# Designing a minibinder against an arsenate reductase family protein

The target is an arsenate reductase family protein from Pareuzebyella sediminis.

Target sequence: MPEIATSEWEIVLFYNPNHPGSQKTLAYAMGEGLPLRDVDIIKNQFTGTQLEELAGRLGLPIDGLVNKEHPHYDKHYANADFDDEGWIKIMRKNPVLIKEPIAIRGHKAIIVNTPSDLSRL

Starting binder sequence: MKKKKKLSKKDQLLIKLFFIYIKEAFKKAKKNGKDISDDDYKFAVYFYLYFSEKYDYDDYDDELKKILNEVFRLLAYFYRRRKRRR

Predicted structure:
């Protein structure tokens, strides 16, 4: 069973509701009428196995999920070298460091760079 | 990528007044348990996106950022409500 519940019919959007880029992405989906379920990643903590599944679906190493350009990362972790378990712990403790938004439909997953990326799912 | 337009103080005030109007109308509808017409909803979403693409978010003052965040949450609320009615 997959750790992240998805379907071929709707987009699941993992986002930070306080982040303007994420807000813009959800607003795009709302305007286009895309079938979408939004999930607040600050309020709904990913499990370690969910982060592993997410990285795998994106074709990334686990630390590929980390926004290393975030000021909180730069301030606290810039010189750090962690194994996969360490990266998972950091992201679970600091969900603002997780790259977002992330959109999934069926077996396809993307990191959303522009809102129109949602139309390619 | 298109370079975003510089935001004047006059433009920022006009954007605030516009979104305050939308915010208050949608808050009233939510409080009263009423829906928003399709035209009003699409209009609000369109201009929310329009200004987000035209101007750099970091150029907005704190008051406008707060207003836009409130508008976004109201748009999301009515979006979810409309989905449940289907």
């Amino acid at each position: 069973m997959p750790e992240i519940a998805t379907s071929e019919w709707e987009i699941v959007l993992f986002y930070n509701p306080n982040h303007p880029g994420s807000q813009k992405t959800l607003a795009y989906a709302m305007g286009e009428g895309l079938p979408l379920r939004d999930v607040d990643i600050i309020k709904n903590q990913f499990t370690g196995t969910q982060l592993e599944e997410l990285a795998g679906r994106l074709g990334l190493p686990i630390d590929g999920l980390v926004n290393k350009e975030h000021p909180h990362y730069d301030k606290h972790y810039a010189n750090a070298d962690f194994d996969d378990e360490g990266w998972i712990k950091i992201m679970r403790k600091n969900p603002v460091l997780i790259k977002e938004p992330i959109a999934i439909r069926g077996h396809k997953a993307i990191i959303v760079n522009t809102p129109s990326d949602l139309s390619r799912l | 990528m298109k370079k975003k337009k510089k935001l004047s103080k006059k433009d920022q005030l006009l954007i605030k007044l516009f979104f305050i109007y939308i915010k208050e109308a949608f808050k009233k509808a939510k409080k009263n348990g009423k829906d928003i017409s399709d035209d009003d909803y699409k209009f609000a979403v369109y201009f929310y996106l329009y200004f987000s693409e035209k101007y750099d978010y970091d150029d907005y003052d704190d008051e406008l950022k707060k207003i836009l965040n409130e508008v976004f949450r109201l748009l999301a609320y009515f979006y979810r409500r409309r989905k449940r009615r289907r």

All structures here are predicted, and every verdict on binding is computed from their interfaces rather than measured.

Round 1. Tyr57, in a binder loop, rests against target Pro20. Is Tyr57His predicted to be deleterious to binding?

Result: No, it is predicted to be neutral, and the starting design stays. His57 also rests against the proline, which suggests that either ring can cover it. Binder Leu75 loses contact with target Met30 at no evident cost.

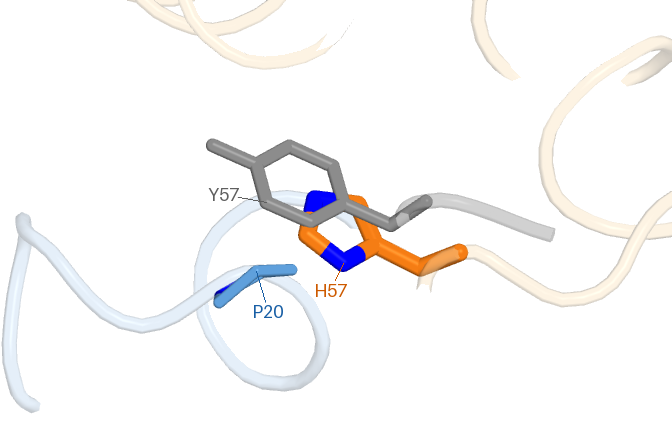
Tyr57His beside target Pro20, with the old side chain in gray, the new one in orange and the target in blue. Throughout, dashed lines are the polar contacts of just the one model drawn; the description keeps to bonds found in a majority of the models.

Round 2. Arg80, in the binder's third helix, forms a salt bridge with target Asp38. If we make Arg80Tyr, do we lose predicted affinity?

Result: No, predicted affinity is about the same, and the change is not adopted. Tyr80 lies against Asp38 and hydrogen bonds to its side chain and backbone, which may compensate for the salt bridge. Binder Val45 and Ala76 gain contacts with target Gly31 and Met30 respectively, while binder Leu75 leaves Met30.

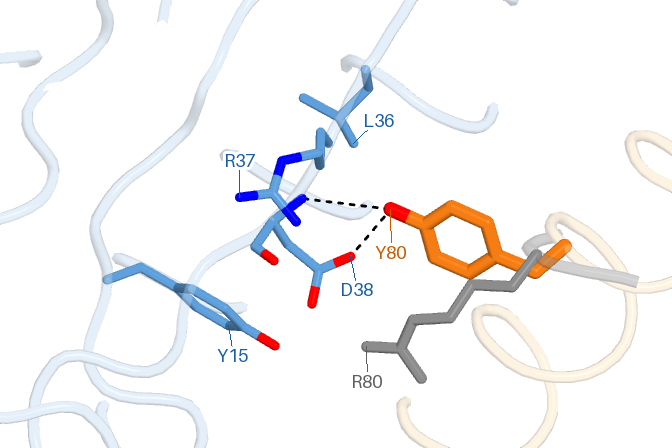
Arg80Tyr with target Tyr15, Leu36, Arg37 and Asp38.

Round 3. Tyr48, in the binder's second helix, hydrogen bonds to target Gln23 and touches target Ala27. Is the Tyr48Phe variant predicted to bind more strongly than the best design so far?

Result: Yes, it is predicted to be far stronger, and the change is carried forward. Phe48 gives up the hydrogen bond but sits against both residues. Binder Val45 now meets target Met30, and binder Tyr79 meets target Leu26. Burying a hydroxyl means stripping away its water, so a plain ring probably settles more easily against this target helix.

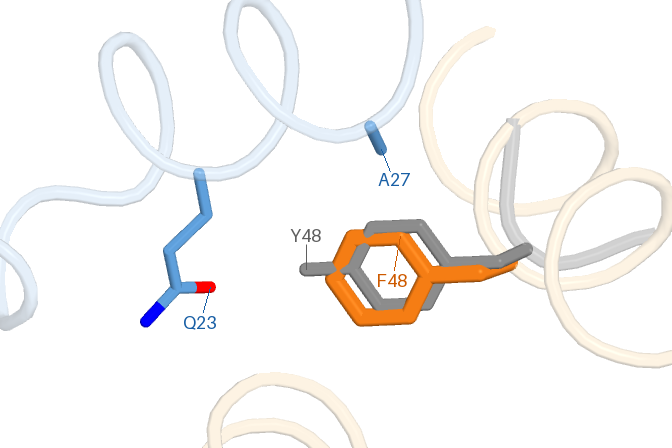
Tyr48Phe with target Gln23 and Ala27.

Round 4. Val45, in the binder's second helix, touches target Met30. Is Val45Tyr deleterious to modelled binding?

Result: Yes, it is severely deleterious in the model, so Val45 stays. The binder can no longer be placed reliably on the target, leaving no contacts to interpret. Tyrosine may simply be too large for the space between the helices.

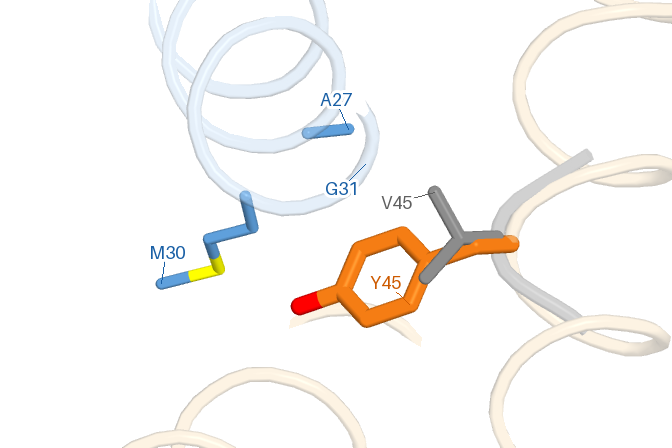
Val45Tyr with target Ala27, Met30 and Gly31.

Round 5. Arg73, in the binder's third helix, hydrogen bonds to Asn18 in a target loop. If we make Arg73Ile, do we expect to lose affinity?

Result: Yes, predicted affinity falls, and Arg73 is retained. Ile73 makes no lasting contact with the target, although binder Ser52 now touches target Lys24. The likely cost is losing a link to the loop with nothing there to replace it.

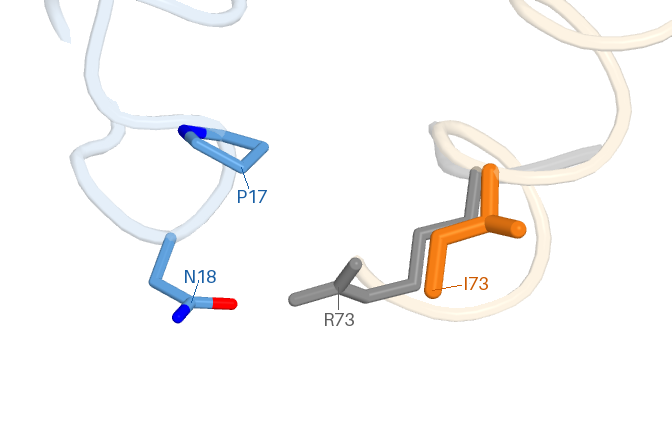
Arg73Ile with target Pro17 and Asn18.

Round 6. Binder Phe48 lies against target Gln23 and Ala27. Is the Phe48Gln variant a stronger predicted binder than the best design so far?

Result: No, it is predicted to be far weaker, and Phe48 remains. No dependable arrangement of the complex emerges. Flexible, polar glutamine presumably cannot replace the broad nonpolar face that the ring offers the target helix.

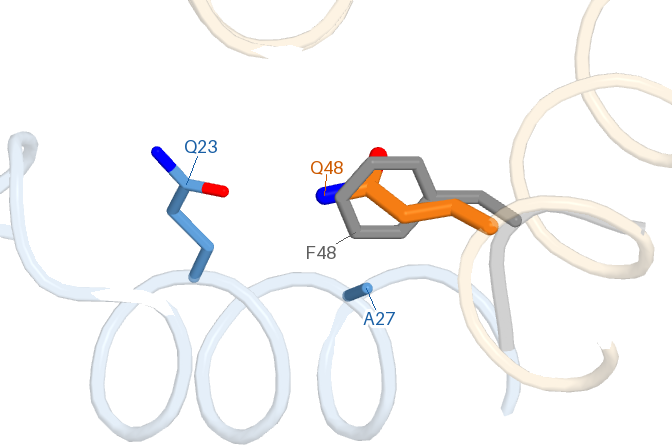
Phe48Gln with target Gln23 and Ala27.

Round 7. Ala76, in the binder's third helix, only grazes target Leu26 and Met30. Is Ala76Glu predicted to harm binding?

Result: Yes, the predicted harm is large, and the change is dropped. Glu76 hydrogen bonds to target Tyr15 but brings its negative charge close to target Asp38. Binder Leu75 loses target Met30, and binder Tyr79 loses both its contact with target Leu26 and its hydrogen bond to the backbone of target Leu34. Repulsion and disturbed packing probably outweigh the new bond.

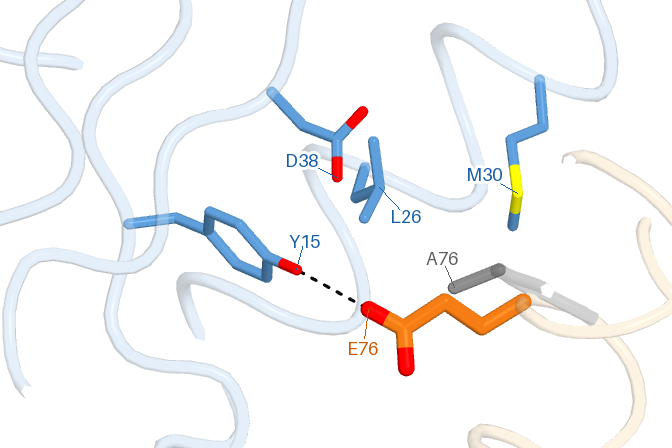
Ala76Glu with target Tyr15, Leu26, Met30 and Asp38.

Round 8. Binder Arg80 pairs with the negative charge of target Asp38. If we make Arg80His, do we lose computed affinity?

Result: Yes, computed affinity falls, so Arg80 stays. His80 makes a hydrogen bond to Asp38 in place of the salt bridge. Binder Ser52 gains target Lys24, while binder Tyr79 loses target Leu26. Histidine is mostly uncharged and seems to lack the additional contacts that let tyrosine compensate in round 2.

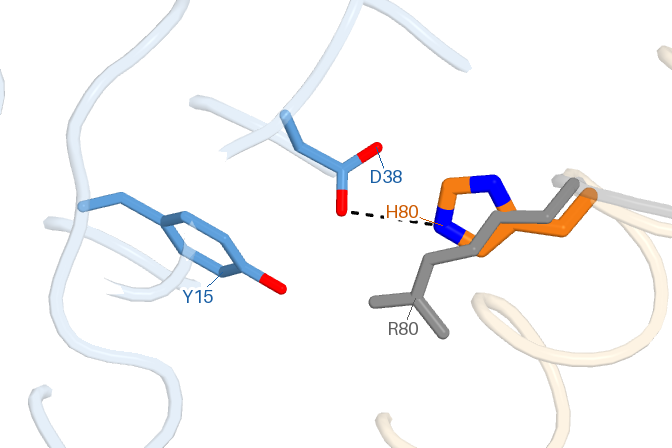
Arg80His with target Tyr15 and Asp38.

Round 9. Phe72, in the binder's third helix, nestles among target Tyr15, Pro17, Gln23 and Leu26. Is the Phe72Gln variant expected to bind more strongly than the best design so far?

Result: No, it is expected to be far weaker, and Phe72 is kept. The prediction fails to settle on a trustworthy complex. The ring likely serves as an anchor, filling a largely nonpolar site where a target strand, loop and helix meet.

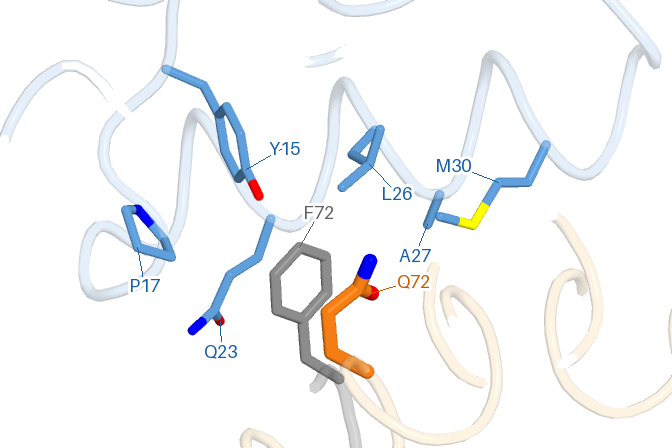
Phe72Gln with target Tyr15, Pro17, Gln23, Leu26, Ala27 and Met30.

Round 10. Binder Arg73 reaches target Asn18 with a hydrogen bond. Is Arg73Phe deleterious to predicted binding?

Result: No, it is neutral in the prediction, and the best design so far is unchanged. Phe73 leans on target Pro17, and binder Ser52 touches target Lys24. Aromatic rings often pack well against proline, so one hold on this loop may substitute for another.

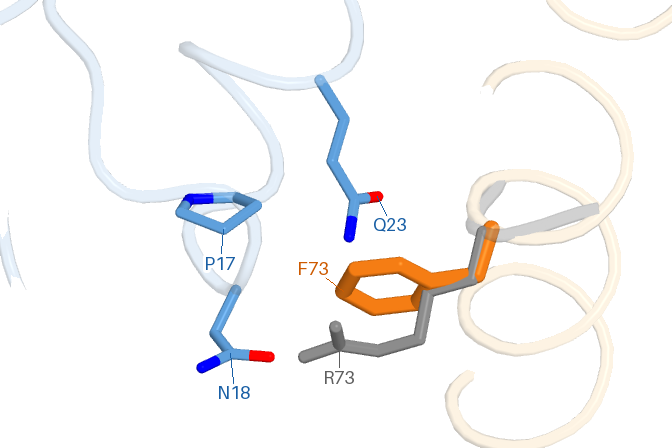
Arg73Phe with target Pro17, Asn18 and Gln23.

Round 11. Binder position 73 still holds arginine, bonded to target Asn18. If we make Arg73Leu, do we lose predicted affinity?

Result: Yes, predicted affinity falls, and the arginine stays. Leu73 finds no consistent partner on the target. Leucine suits helices better than isoleucine, yet both fall behind, which points to the missing loop contact as their shared problem.

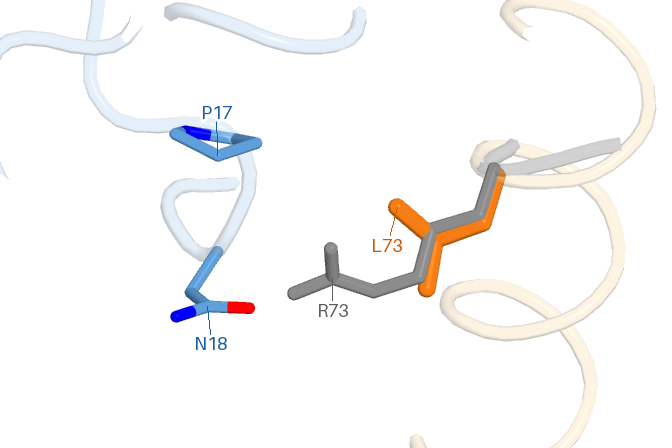
Arg73Leu with target Pro17 and Asn18.

Round 12. Tyr41, in the binder's second helix, just brushes target Met30. Is the Tyr41Phe variant a stronger modelled binder than the best design so far?

Result: Yes, it is stronger in the model, and the change joins Tyr48Phe. Phe41 makes fuller contact with Met30. Without the hydroxyl, the ring is probably a better partner for methionine's nonpolar side chain.

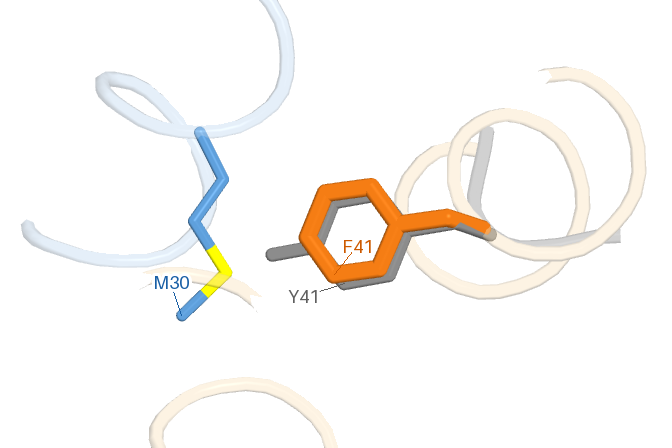
Tyr41Phe with target Met30.

Round 13. Binder Val45 rests on target Met30. Is Val45Ile expected to be deleterious to binding?

Result: No, it is expected to be neutral, and Val45 remains. Ile45 touches target Met30 and Gly31. Binder Arg80 gains a hydrogen bond to target Tyr15, while binder Tyr79 loses target Leu26. There appears to be room for one more carbon here, though not for a tyrosine ring.

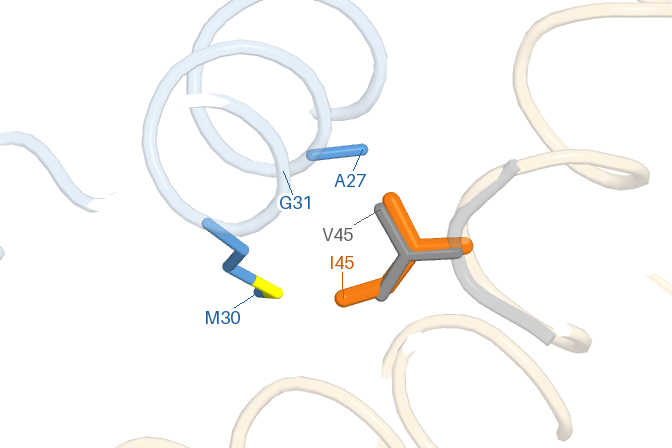
Val45Ile with target Ala27, Met30 and Gly31.

Round 14. Binder Ala76 makes only glancing contact with target Leu26 and Met30. If we make Ala76Val, do we lose modelled affinity?

Result: No, we gain modelled affinity, and the change is carried forward. Val76 presses against Met30, and binder Lys83 adds a salt bridge to target Asp38, although binder Tyr79 loses target Leu26. Valine plausibly fills spare nonpolar space without the charge that glutamate brings.

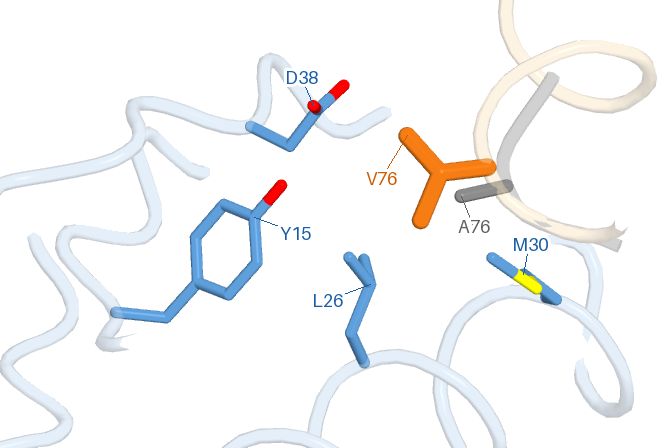
Ala76Val with target Tyr15, Leu26, Met30 and Asp38.

Round 15. Glu63, in the binder's third helix, has no regular contact with the target. Is the Glu63Leu variant predicted to bind more strongly than the best design so far?

Result: No, it is predicted to be weaker, so Glu63 stays. Leu63 also sits clear of the target. Binder Glu53 loses its salt bridge to target Lys24, which binder Ser52 now touches. New hydrogen bonds join binder Tyr57 to target Gln23 and binder Tyr79 to the backbone of target Leu36. The lost salt bridge may matter, but any such effect is indirect.

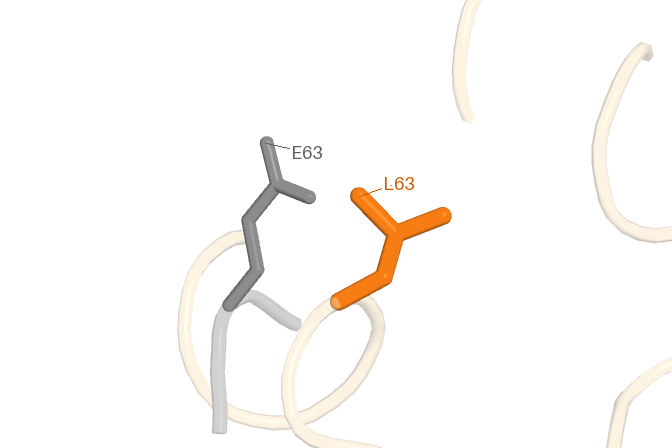
Glu63Leu, with no target residue near enough to be drawn.

Round 16. Phe78, also in the binder's third helix, does not steadily touch the target. Is Phe78Leu deleterious to computed binding?

Result: Yes, it is computed to be deleterious, and Phe78 is retained. Leu78 has no target partner either. Binder Phe41 and Leu75 lose target Met30, and binder Leu49 loses target Ala27 as binder Val45 gains it. The ring may support the binder's helices in the arrangement that the interface needs.

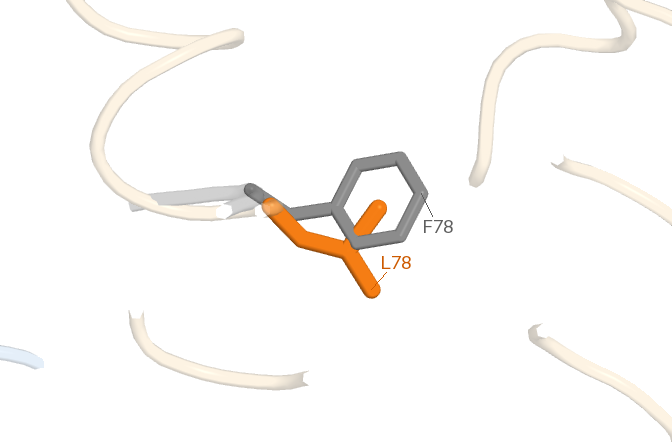
Phe78Leu, with no target residue close enough to show.

Round 17. Gly33, in a binder loop, makes no lasting contact with the target. If we make Gly33Asn, do we lose predicted affinity?

Result: No, predicted affinity is kept, and the change is not adopted. Asn33 likewise stays away from the target, which probably explains the lack of effect.

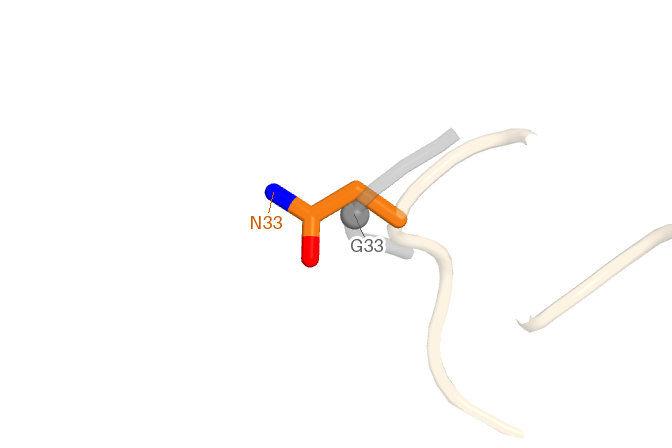
Gly33Asn, with no target residue within drawing range.

The best design overall carries Tyr41Phe, Tyr48Phe and Ala76Val. It is predicted to bind far better than the starting design, and its interface is modelled with confidence.

Final sequence: MKKKKKLSKKDQLLIKLFFIYIKEAFKKAKKNGKDISDDDFKFAVYFFLYFSEKYDYDDYDDELKKILNEVFRLLVYFYRRRKRRR

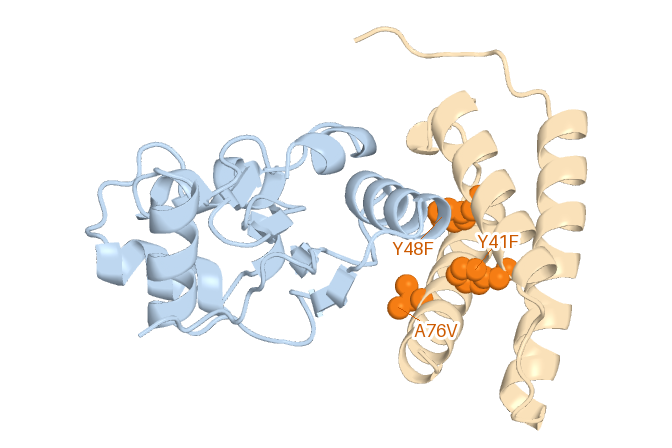
The final complex, with the target in pale blue, the binder in pale orange and the side chains changed by Tyr41Phe, Tyr48Phe and Ala76Val as orange spheres.

For this target, the predictions favor a nonpolar binder face laid over the helix that carries target Gln23, Leu26, Ala27 and Met30. Phenylalanines at binder positions 48 and 72 appear to anchor it. Target Met30 is surrounded by binder Phe41, Val45, Leu75, Val76 and Tyr79. Phenylalanine is preferred to tyrosine at 41 and 48, and valine to alanine at 76, while valine or isoleucine serves at 45.

Around this core, the predictions favor side chains that reach a partner: arginine or phenylalanine at binder position 73 for the target's Pro17 and Asn18 loop, and arginine at 80 for target Asp38, with tyrosine an equal in the starting design. The final model also pairs binder Glu53 with target Lys24, binder Asn69 with target Gln23, and binder Lys83 with target Asp38, though no round tests these directly.

On the binder, the predictions disfavor glutamine at either anchor, a bulky ring at 45, a negative charge at 76, leucine or isoleucine at 73, and histidine at 80. They also disfavor leucine in place of Glu63 or Phe78, so a residue outside the interface is not necessarily free to change.